# Nanobody substitutions at the surface of a macrophage migration inhibitory factor homolog

The target is a macrophage migration inhibitory factor homolog from Pentapetalae.

Target sequence: MPCLYISTNINLDGVNIDPIFSQATTAVSTIIGKPEKFVMVILKGSVPISFEGNKEPAAYAEIVSMGGINSEVKRKLINTLGTILQSNLSIPRTRFFLKVFDTTVFRTKSKM

Starting nanobody sequence: QVQLQESGGGLVQPGGSLRLSCAASGDISNILSIGWYRQSPGKQRELVATILSGGNRRHVYSVKGRFTISRENAKNAWYLQMNSLKPEDTGVYYCHAIFIGNGNSWGQGTQVTVSS

Predicted structure:
Amino acid sequence: MPCLYISTNINLDGVNIDPIFSQATTAVSTIIGKPEKFVMVILKGSVPISFEGNKEPAAYAEIVSMGGINSEVKRKLINTLGTILQSNLSIPRTRFFLKVFDTTVFRTKSKM
Amino acid sequence: QVQLQESGGGLVQPGGSLRLSCAASGDISNILSIGWYRQSPGKQRELVATILSGGNRRHVYSVKGRFTISRENAKNAWYLQMNSLKPEDTGVYYCHAIFIGNGNSWGQGTQVTVSS
Repeated sequence: MPCLYISTNINLDGVNIDPIFSQATTAVSTIIGKPEKFVMVILKGSVPISFEGNKEPAAYAEIVSMGGINSEVKRKLINTLGTILQSNLSIPRTRFFLKVFDTTVFRTKSKM
Repeated sequence: QVQLQESGGGLVQPGGSLRLSCAASGDISNILSIGWYRQSPGKQRELVATILSGGNRRHVYSVKGRFTISRENAKNAWYLQMNSLKPEDTGVYYCHAIFIGNGNSWGQGTQVTVSS
């Protein structure tokens, strides 16, 4: 079950956030290859963020997924989610950070 | 390199209808979503409707029941059918595409004016 958590310093009061949820859900589902019904999206606004010594618009996101992660998937996730946030919240691509966690357990082998 | 071109705008009386078209040129194989946005004088650009690659459609409350976003399956084209138009619907309407891994594209806009 993929979970996408987004923190931003943008004040979301009065912002139409439905397109962020729908676009991000479809993006994560398509890119990771999991059904949309298993995708969780959490969006938190008005989080204080400092980057480059200033508080201009920014976002930090995390994705946790059990499987479906490789370098191409990571590249698609940051590019696509960055575009979604830029289009909906005017957050510059250069002020968006994404951390991707793969929770696949490899108990019997420590390297692949 | 996807280019979007809107058409179908114009002057219409209140209660009238218009159909906007958005034509895409270039490779749309990785499209995530198409959205229609509008910008009224002195206001910020706002979302009107979206259609996702899976076919799911969303309309903002102010246009629900009056506007319908759709896609022409055999063409690289999307439409916004606008019925029961009101003066507050006046503005420049933009088509916007989001692509998986390939950024986004905006059209140049088409003017819609609803005036008696």

All structures and binding outcomes described here come from computation, and none has been measured.

## CDR1 and CDR2 along the target helix

The first trial makes the CDR1 substitution L32Q (numbering is sequential along each chain). In the starting design, which is the initial parent sequence, L32 rests against target T26, A27 and I84. The substitution is predicted to weaken binding greatly and is not kept. The variant cannot be placed reliably on the target, so its contacts are unknown. A polar amide is probably a poor replacement for leucine on this largely nonpolar patch.

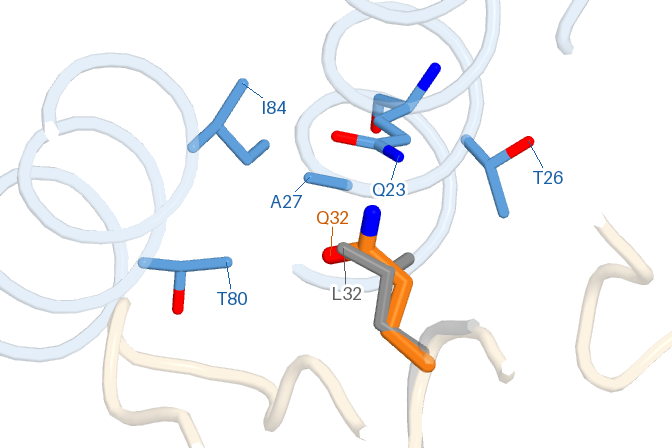
L32Q is overlaid on the parent pose near target Q23, T26, A27, T80 and I84, with the old side chain gray, the new one orange and target residues blue. Each close-up shows one of several predicted models, with close polar atoms joined by dashes; the description keeps to bonds found in a majority of the models.

L52T changes a CDR2 leucine that lies against the helical target residues S22 and Q23. Computed binding goes up, and L52T enters the parent sequence. Threonine preserves those contacts and also reaches target T26, forming a hydrogen bond. Elsewhere, binder S33 now touches and hydrogen-bonds to target Q23, and binder R58 meets target D18. The smaller, hydroxyl-bearing side chain may let this face settle closer to the polar helix.

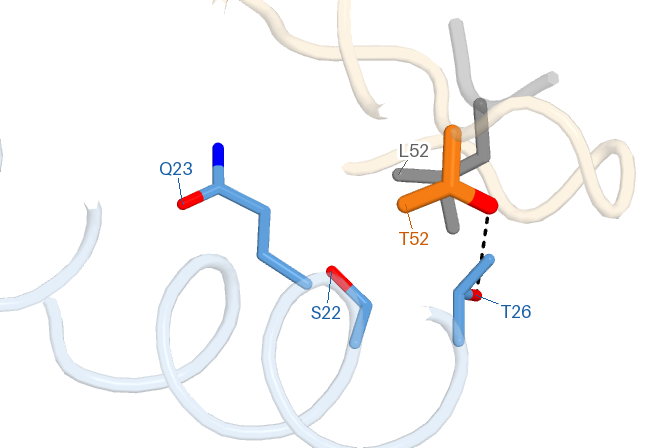
L52T is shown with target S22, Q23 and T26.

Next door, S53Y replaces a serine that only grazes target T26. The variant is expected to be a weaker binder, so serine stays. Tyrosine makes the same marginal contact despite its large ring, and the contacts do not explain the loss.

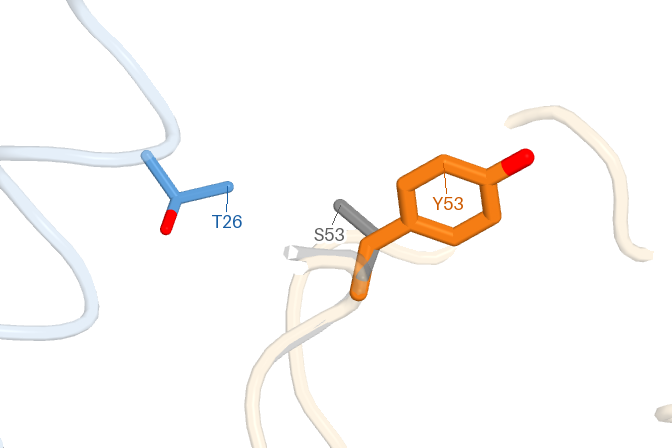
S53Y is shown beside target T26.

R58D reverses the charge of a CDR2 residue that touches target D18 and S22. It is predicted to improve binding and joins L52T in the parent sequence. The aspartate sits against target D18 and P19 and hydrogen-bonds to target S22. Its negative charge lies close to that of D18, which would ordinarily be unfavorable. The hydrogen bond and the fit of the shorter side chain may outweigh this repulsion.

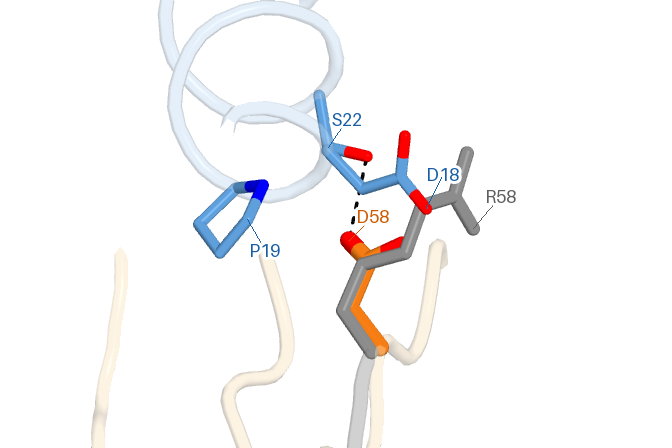
R58D is shown with target D18, P19 and S22.

S53M returns to the binder serine at the fringe of target T26. Computed binding is about the same, and the substitution is not adopted. Methionine makes fuller contact with T26, apparently for little net benefit. Its flexibility may explain why it is tolerated where the rigid tyrosine ring is not.

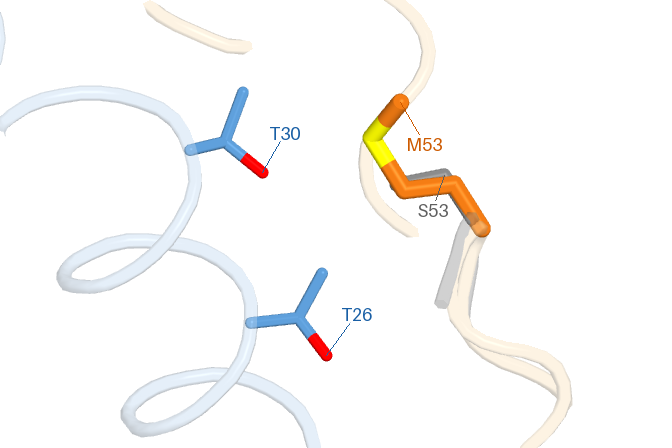
S53M is shown near target T26 and T30.

T52G+G54L alters two CDR2 positions. Binder T52 contacts target S22, Q23 and T26, hydrogen-bonding to the last, while G54 only skims target T26 and E36. The pair is predicted to impair binding severely and is discarded. G52 has no stable contact, L54 merely brushes target E36, and binder D58 loses its packing against target D18 and P19. Removing the threonine side chain is a plausible cause, but the trial cannot separate this from the added bulk at position 54.

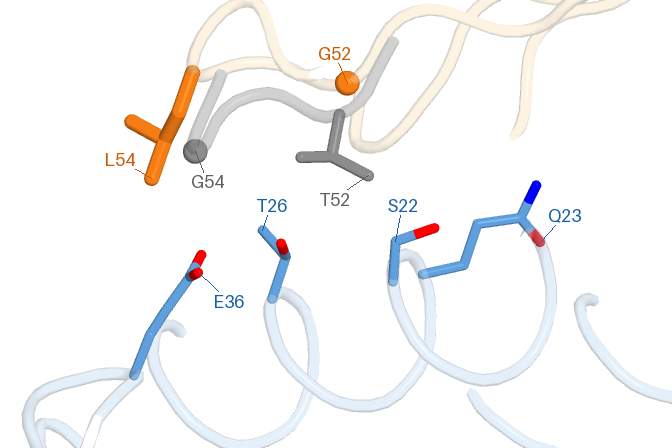
T52G+G54L is shown with target S22, Q23, T26 and E36.

## CDR3 and the contacts around target Q23

In CDR3, F99Y adds a hydroxyl to a ring that has only slight contact with target T80. Predicted binding is essentially unchanged, and phenylalanine is retained. Tyrosine remains just as peripheral, which suggests that its hydroxyl finds no partner on the target.

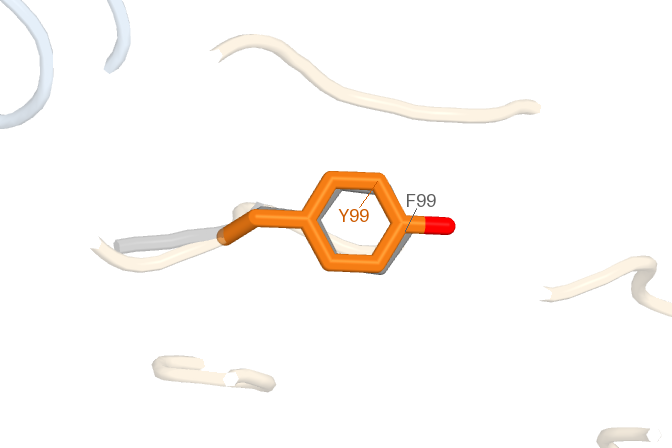
F99Y is shown with no target residue close enough to be drawn.

G101L+G103T gives side chains to two CDR3 glycines. The backbone of G101 hydrogen-bonds to target N79 and T80, whereas G103 lightly touches target T83. Computed binding goes down sharply, and both glycines stay. L101 leans against target K76 without the backbone hydrogen bonds, and T103 makes no consistent contact. The loop may need glycine's small size or conformational freedom to approach this helix, although neither substitution can be blamed individually.

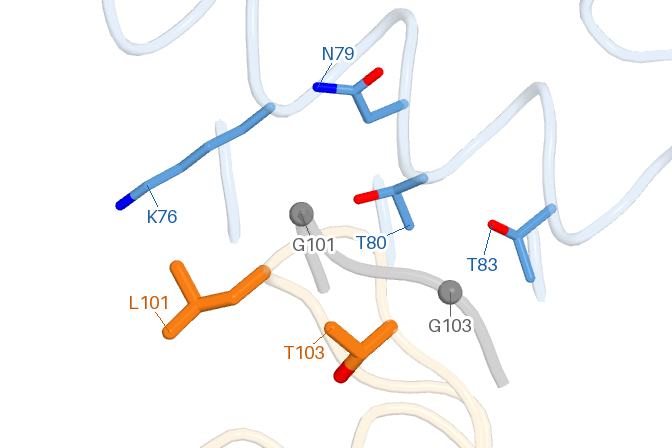
G101L+G103T is shown with target K76, N79, T80 and T83.

T52H places an imidazole ring where the binder threonine meets target S22 and Q23 and hydrogen-bonds to T26. This variant is expected to be a much weaker binder and is set aside. Histidine still touches S22 and Q23 but no longer engages T26, and the hydrogen bond from binder S33 to target Q23 disappears. Polarity alone seems insufficient here, with the ring probably too large to preserve the surrounding geometry.

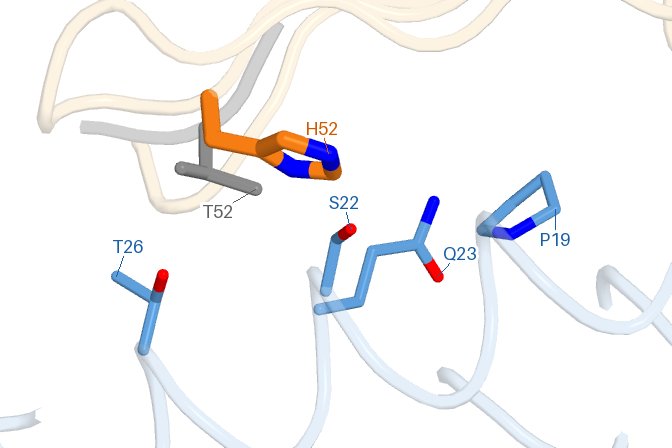
T52H is shown with target P19, S22, Q23 and T26.

N104R lengthens a CDR3 residue that rests on target T83 and gives it a positive charge. The substitution leaves computed binding about level and is not carried forward. Arginine keeps the T83 contact, extends to target Q86 and hydrogen-bonds to target S87. The cost of ordering and desolvating a long, charged side chain may cancel these additions.

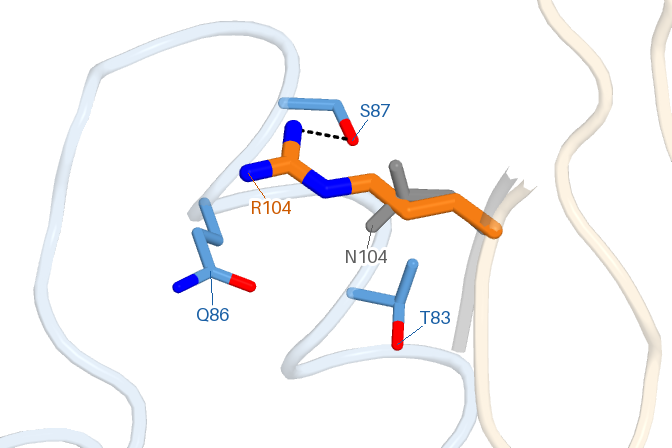
N104R is shown with target T83, Q86 and S87.

S33Q enlarges the CDR1 serine that touches and hydrogen-bonds to target Q23. It is predicted to weaken binding substantially, so the parent sequence keeps serine. Glutamine makes the same kinds of contact with Q23, leaving the result unexplained by contacts alone. One possibility is that the longer side chain fits this space only under strain.

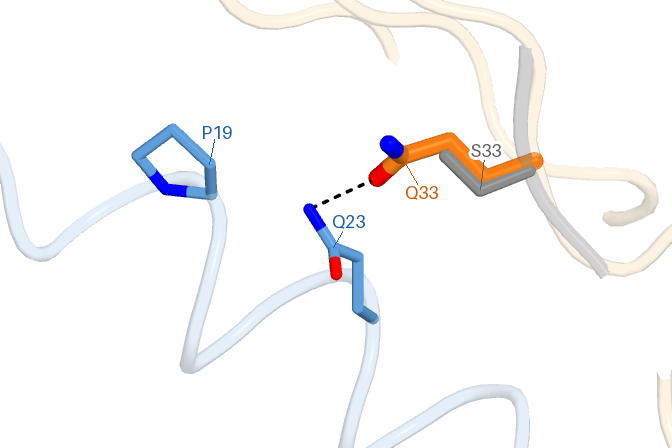
S33Q is shown with target P19 and Q23.

## The loops facing target E36 and T80

G54N adds an amide at a CDR2 position that has only glancing contact with target T26 and E36. Little changes in computed binding, and the parent sequence stands. Asparagine lies against both residues and hydrogen-bonds to E36, but binder T52 loses its hydrogen bond to target T26. The gain and the loss may roughly offset each other.

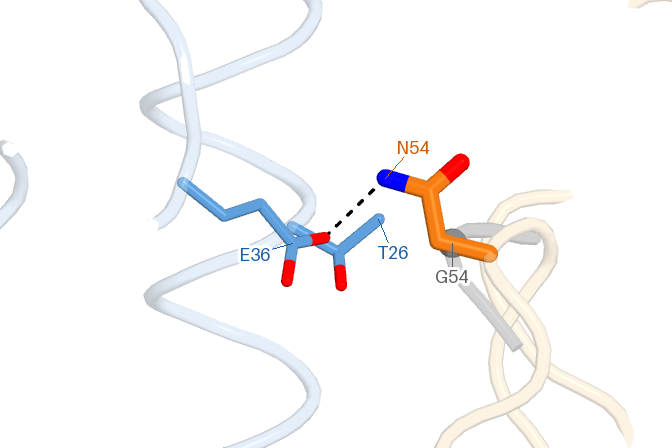
G54N is shown with target T26 and E36.

G101S introduces a small side chain where the CDR3 backbone hydrogen-bonds to target N79 and T80. Computed binding goes down, and the substitution is dropped. Serine maintains the backbone bond to T80 but not the one to N79. Even a modest side chain appears to disturb the way this loop meets the helix.

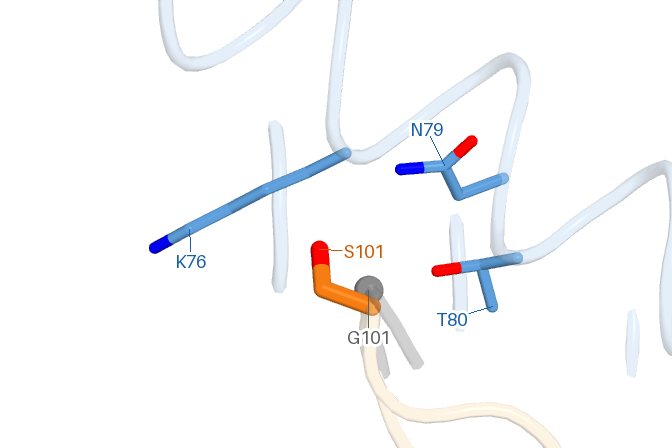
G101S is shown with target K76, N79 and T80.

G54S+N56K changes the CDR2 glycine bordering target T26 and E36, together with an asparagine that hydrogen-bonds to E36. The combination is predicted to strengthen binding, and both substitutions pass into the parent sequence. S54 hydrogen-bonds to target T26 and E36, while K56 lies against target S22. In contrast to G54N, the pair preserves the bond from binder T52 to target T26. Serine may be compact enough to add polar contacts without displacing its neighbors, but its contribution cannot be separated from that of lysine.

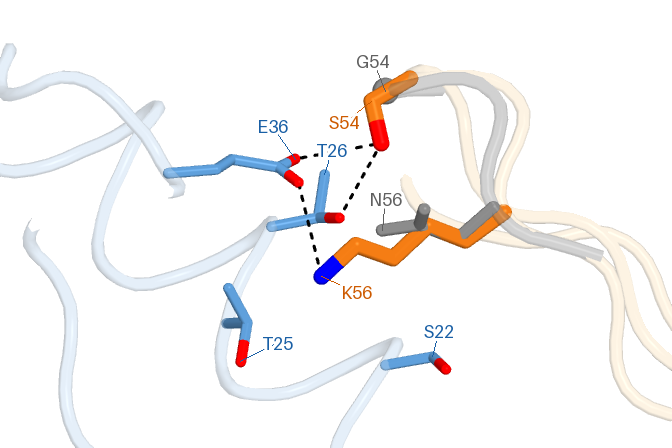
G54S+N56K is shown with target S22, T25, T26 and E36.

G101R replaces the CDR3 glycine, whose backbone in the updated parent sequence hydrogen-bonds to target T80. The substitution is predicted to impair binding and is not retained. Arginine makes only faint contact with target N79 and T80. Binder I100 takes over the backbone bond to T80, and binder N102 comes against N79. The loop seems to rearrange around the side chain without recovering the fit that glycine allows.

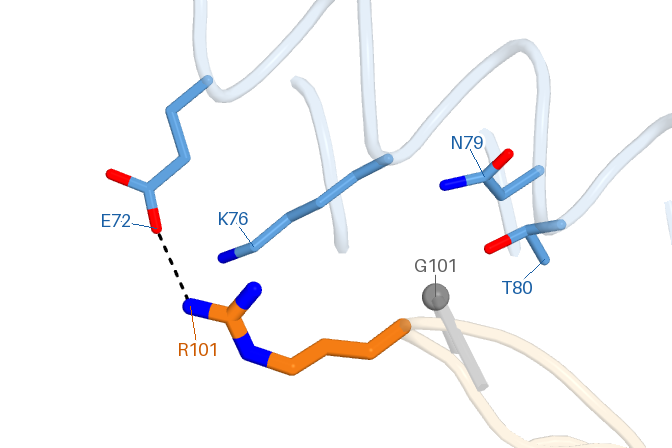
G101R is shown with target E72, K76, N79 and T80.

## The surfaces around target T26 and T83

T52Y+G103A spans CDR2 and CDR3. Binder T52 sits against target S22, Q23 and T26, with a hydrogen bond to T26, and G103 grazes target T83 and R93. A much weaker binder is expected, and neither substitution is kept. Y52 touches only S22 and Q23, while A103 brushes T83. Binder S33 loses its hold on target Q23, and binder S54 loses its hydrogen bond to target T26.

Other contacts form in this variant: binder K56 hydrogen-bonds to target S22, binder G101 makes a backbone-to-backbone bond with target T80, and binder N102 touches target N79. They apparently do not compensate. The resemblance to T52H suggests that a ring at position 52 disrupts the polar network, although G103A may also contribute.

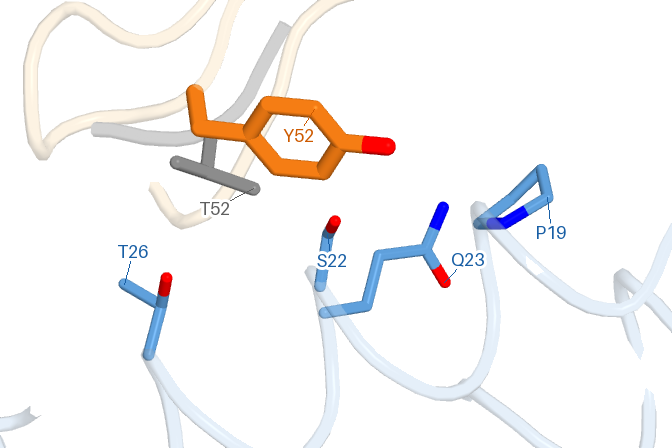
T52Y is shown with target P19, S22, Q23 and T26.

N104D puts a negative charge on the CDR3 residue lying against target T83. Computed binding holds roughly steady, and asparagine remains. The similarly shaped aspartate preserves the T83 contact. Taken with N104R, this suggests that charge matters little at this position.

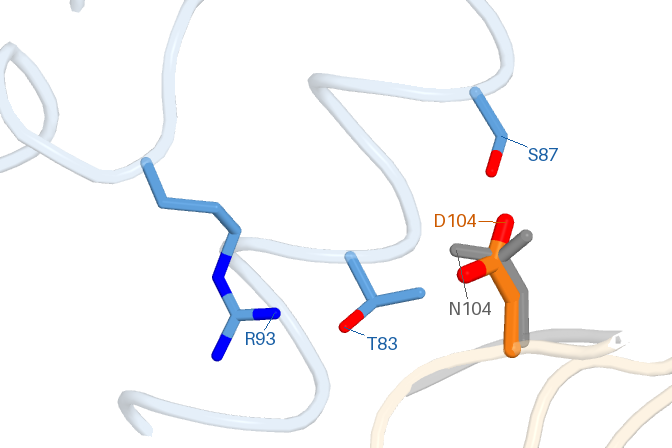
N104D is shown with target T83, S87 and R93.

G103P replaces the CDR3 glycine that skims target T83 and R93. It is predicted to weaken binding and is not adopted. Proline has no persistent contact with the target. Because the original contacts are so light, the more likely cause is that proline restricts the backbone and changes the shape of the loop.

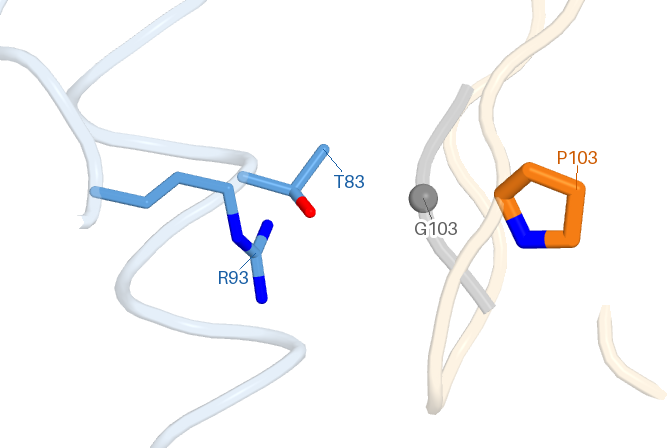
G103P is shown with target T83 and R93.

## The interface as a whole

The best design carries L52T+G54S+N56K+R58D, all in CDR2. It is expected to be a much stronger binder than the starting nanobody, and its interface is predicted with confidence.

Final nanobody sequence: QVQLQESGGGLVQPGGSLRLSCAASGDISNILSIGWYRQSPGKQRELVATITSSGKRDHVYSVKGRFTISRENAKNAWYLQMNSLKPEDTGVYYCHAIFIGNGNSWGQGTQVTVSS

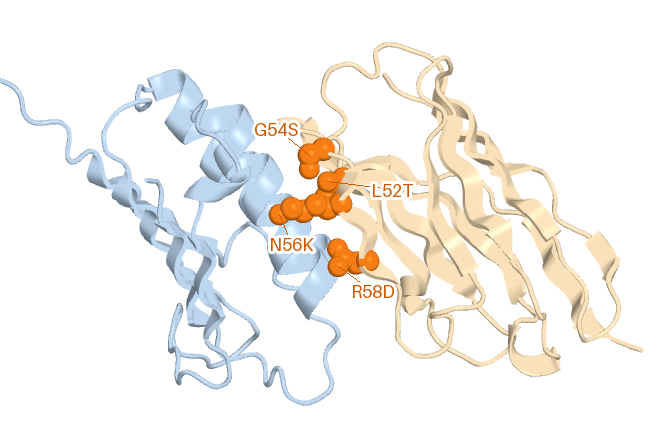
The whole final complex is shown with the target pale blue, the binder pale orange and the side chains that differ from the start as orange spheres.

The predictions favor a binder that combines hydrophobic contacts with a close-fitting set of short polar side chains. Binder L32 covers target T26, A27 and I84, and the glutamine result argues for keeping it nonpolar. Binder I98 meets target T83 and I84, binder I100 meets target T30 and I31, and framework L47 meets target P19, although no trial tests these positions.

Along the target surface from D18 to E36, the favored binder residues are small hydrogen-bonding ones: serine at 33 for target Q23, threonine at 52 for target T26, and aspartate at 58 for target S22, despite the nearby like charge. Serine at 54, bridging target T26 and E36, is favored as a pair with lysine at 56. In CDR3, the predictions favor glycine at 101, where the backbone bonds to target T80, and at 103.

The changes to avoid are rings at binder positions 52 and 53, glutamine at 32 or 33, any of the tested side chains at 101, proline at 103, and probably removal of the side chain at 52. Methionine at 53, tyrosine at 99 and either charge at 104 are tolerated without predicted gain. Added contacts appear to offer little on their own, and the predictions favor those that preserve the close polar fit around target S22, Q23 and T26.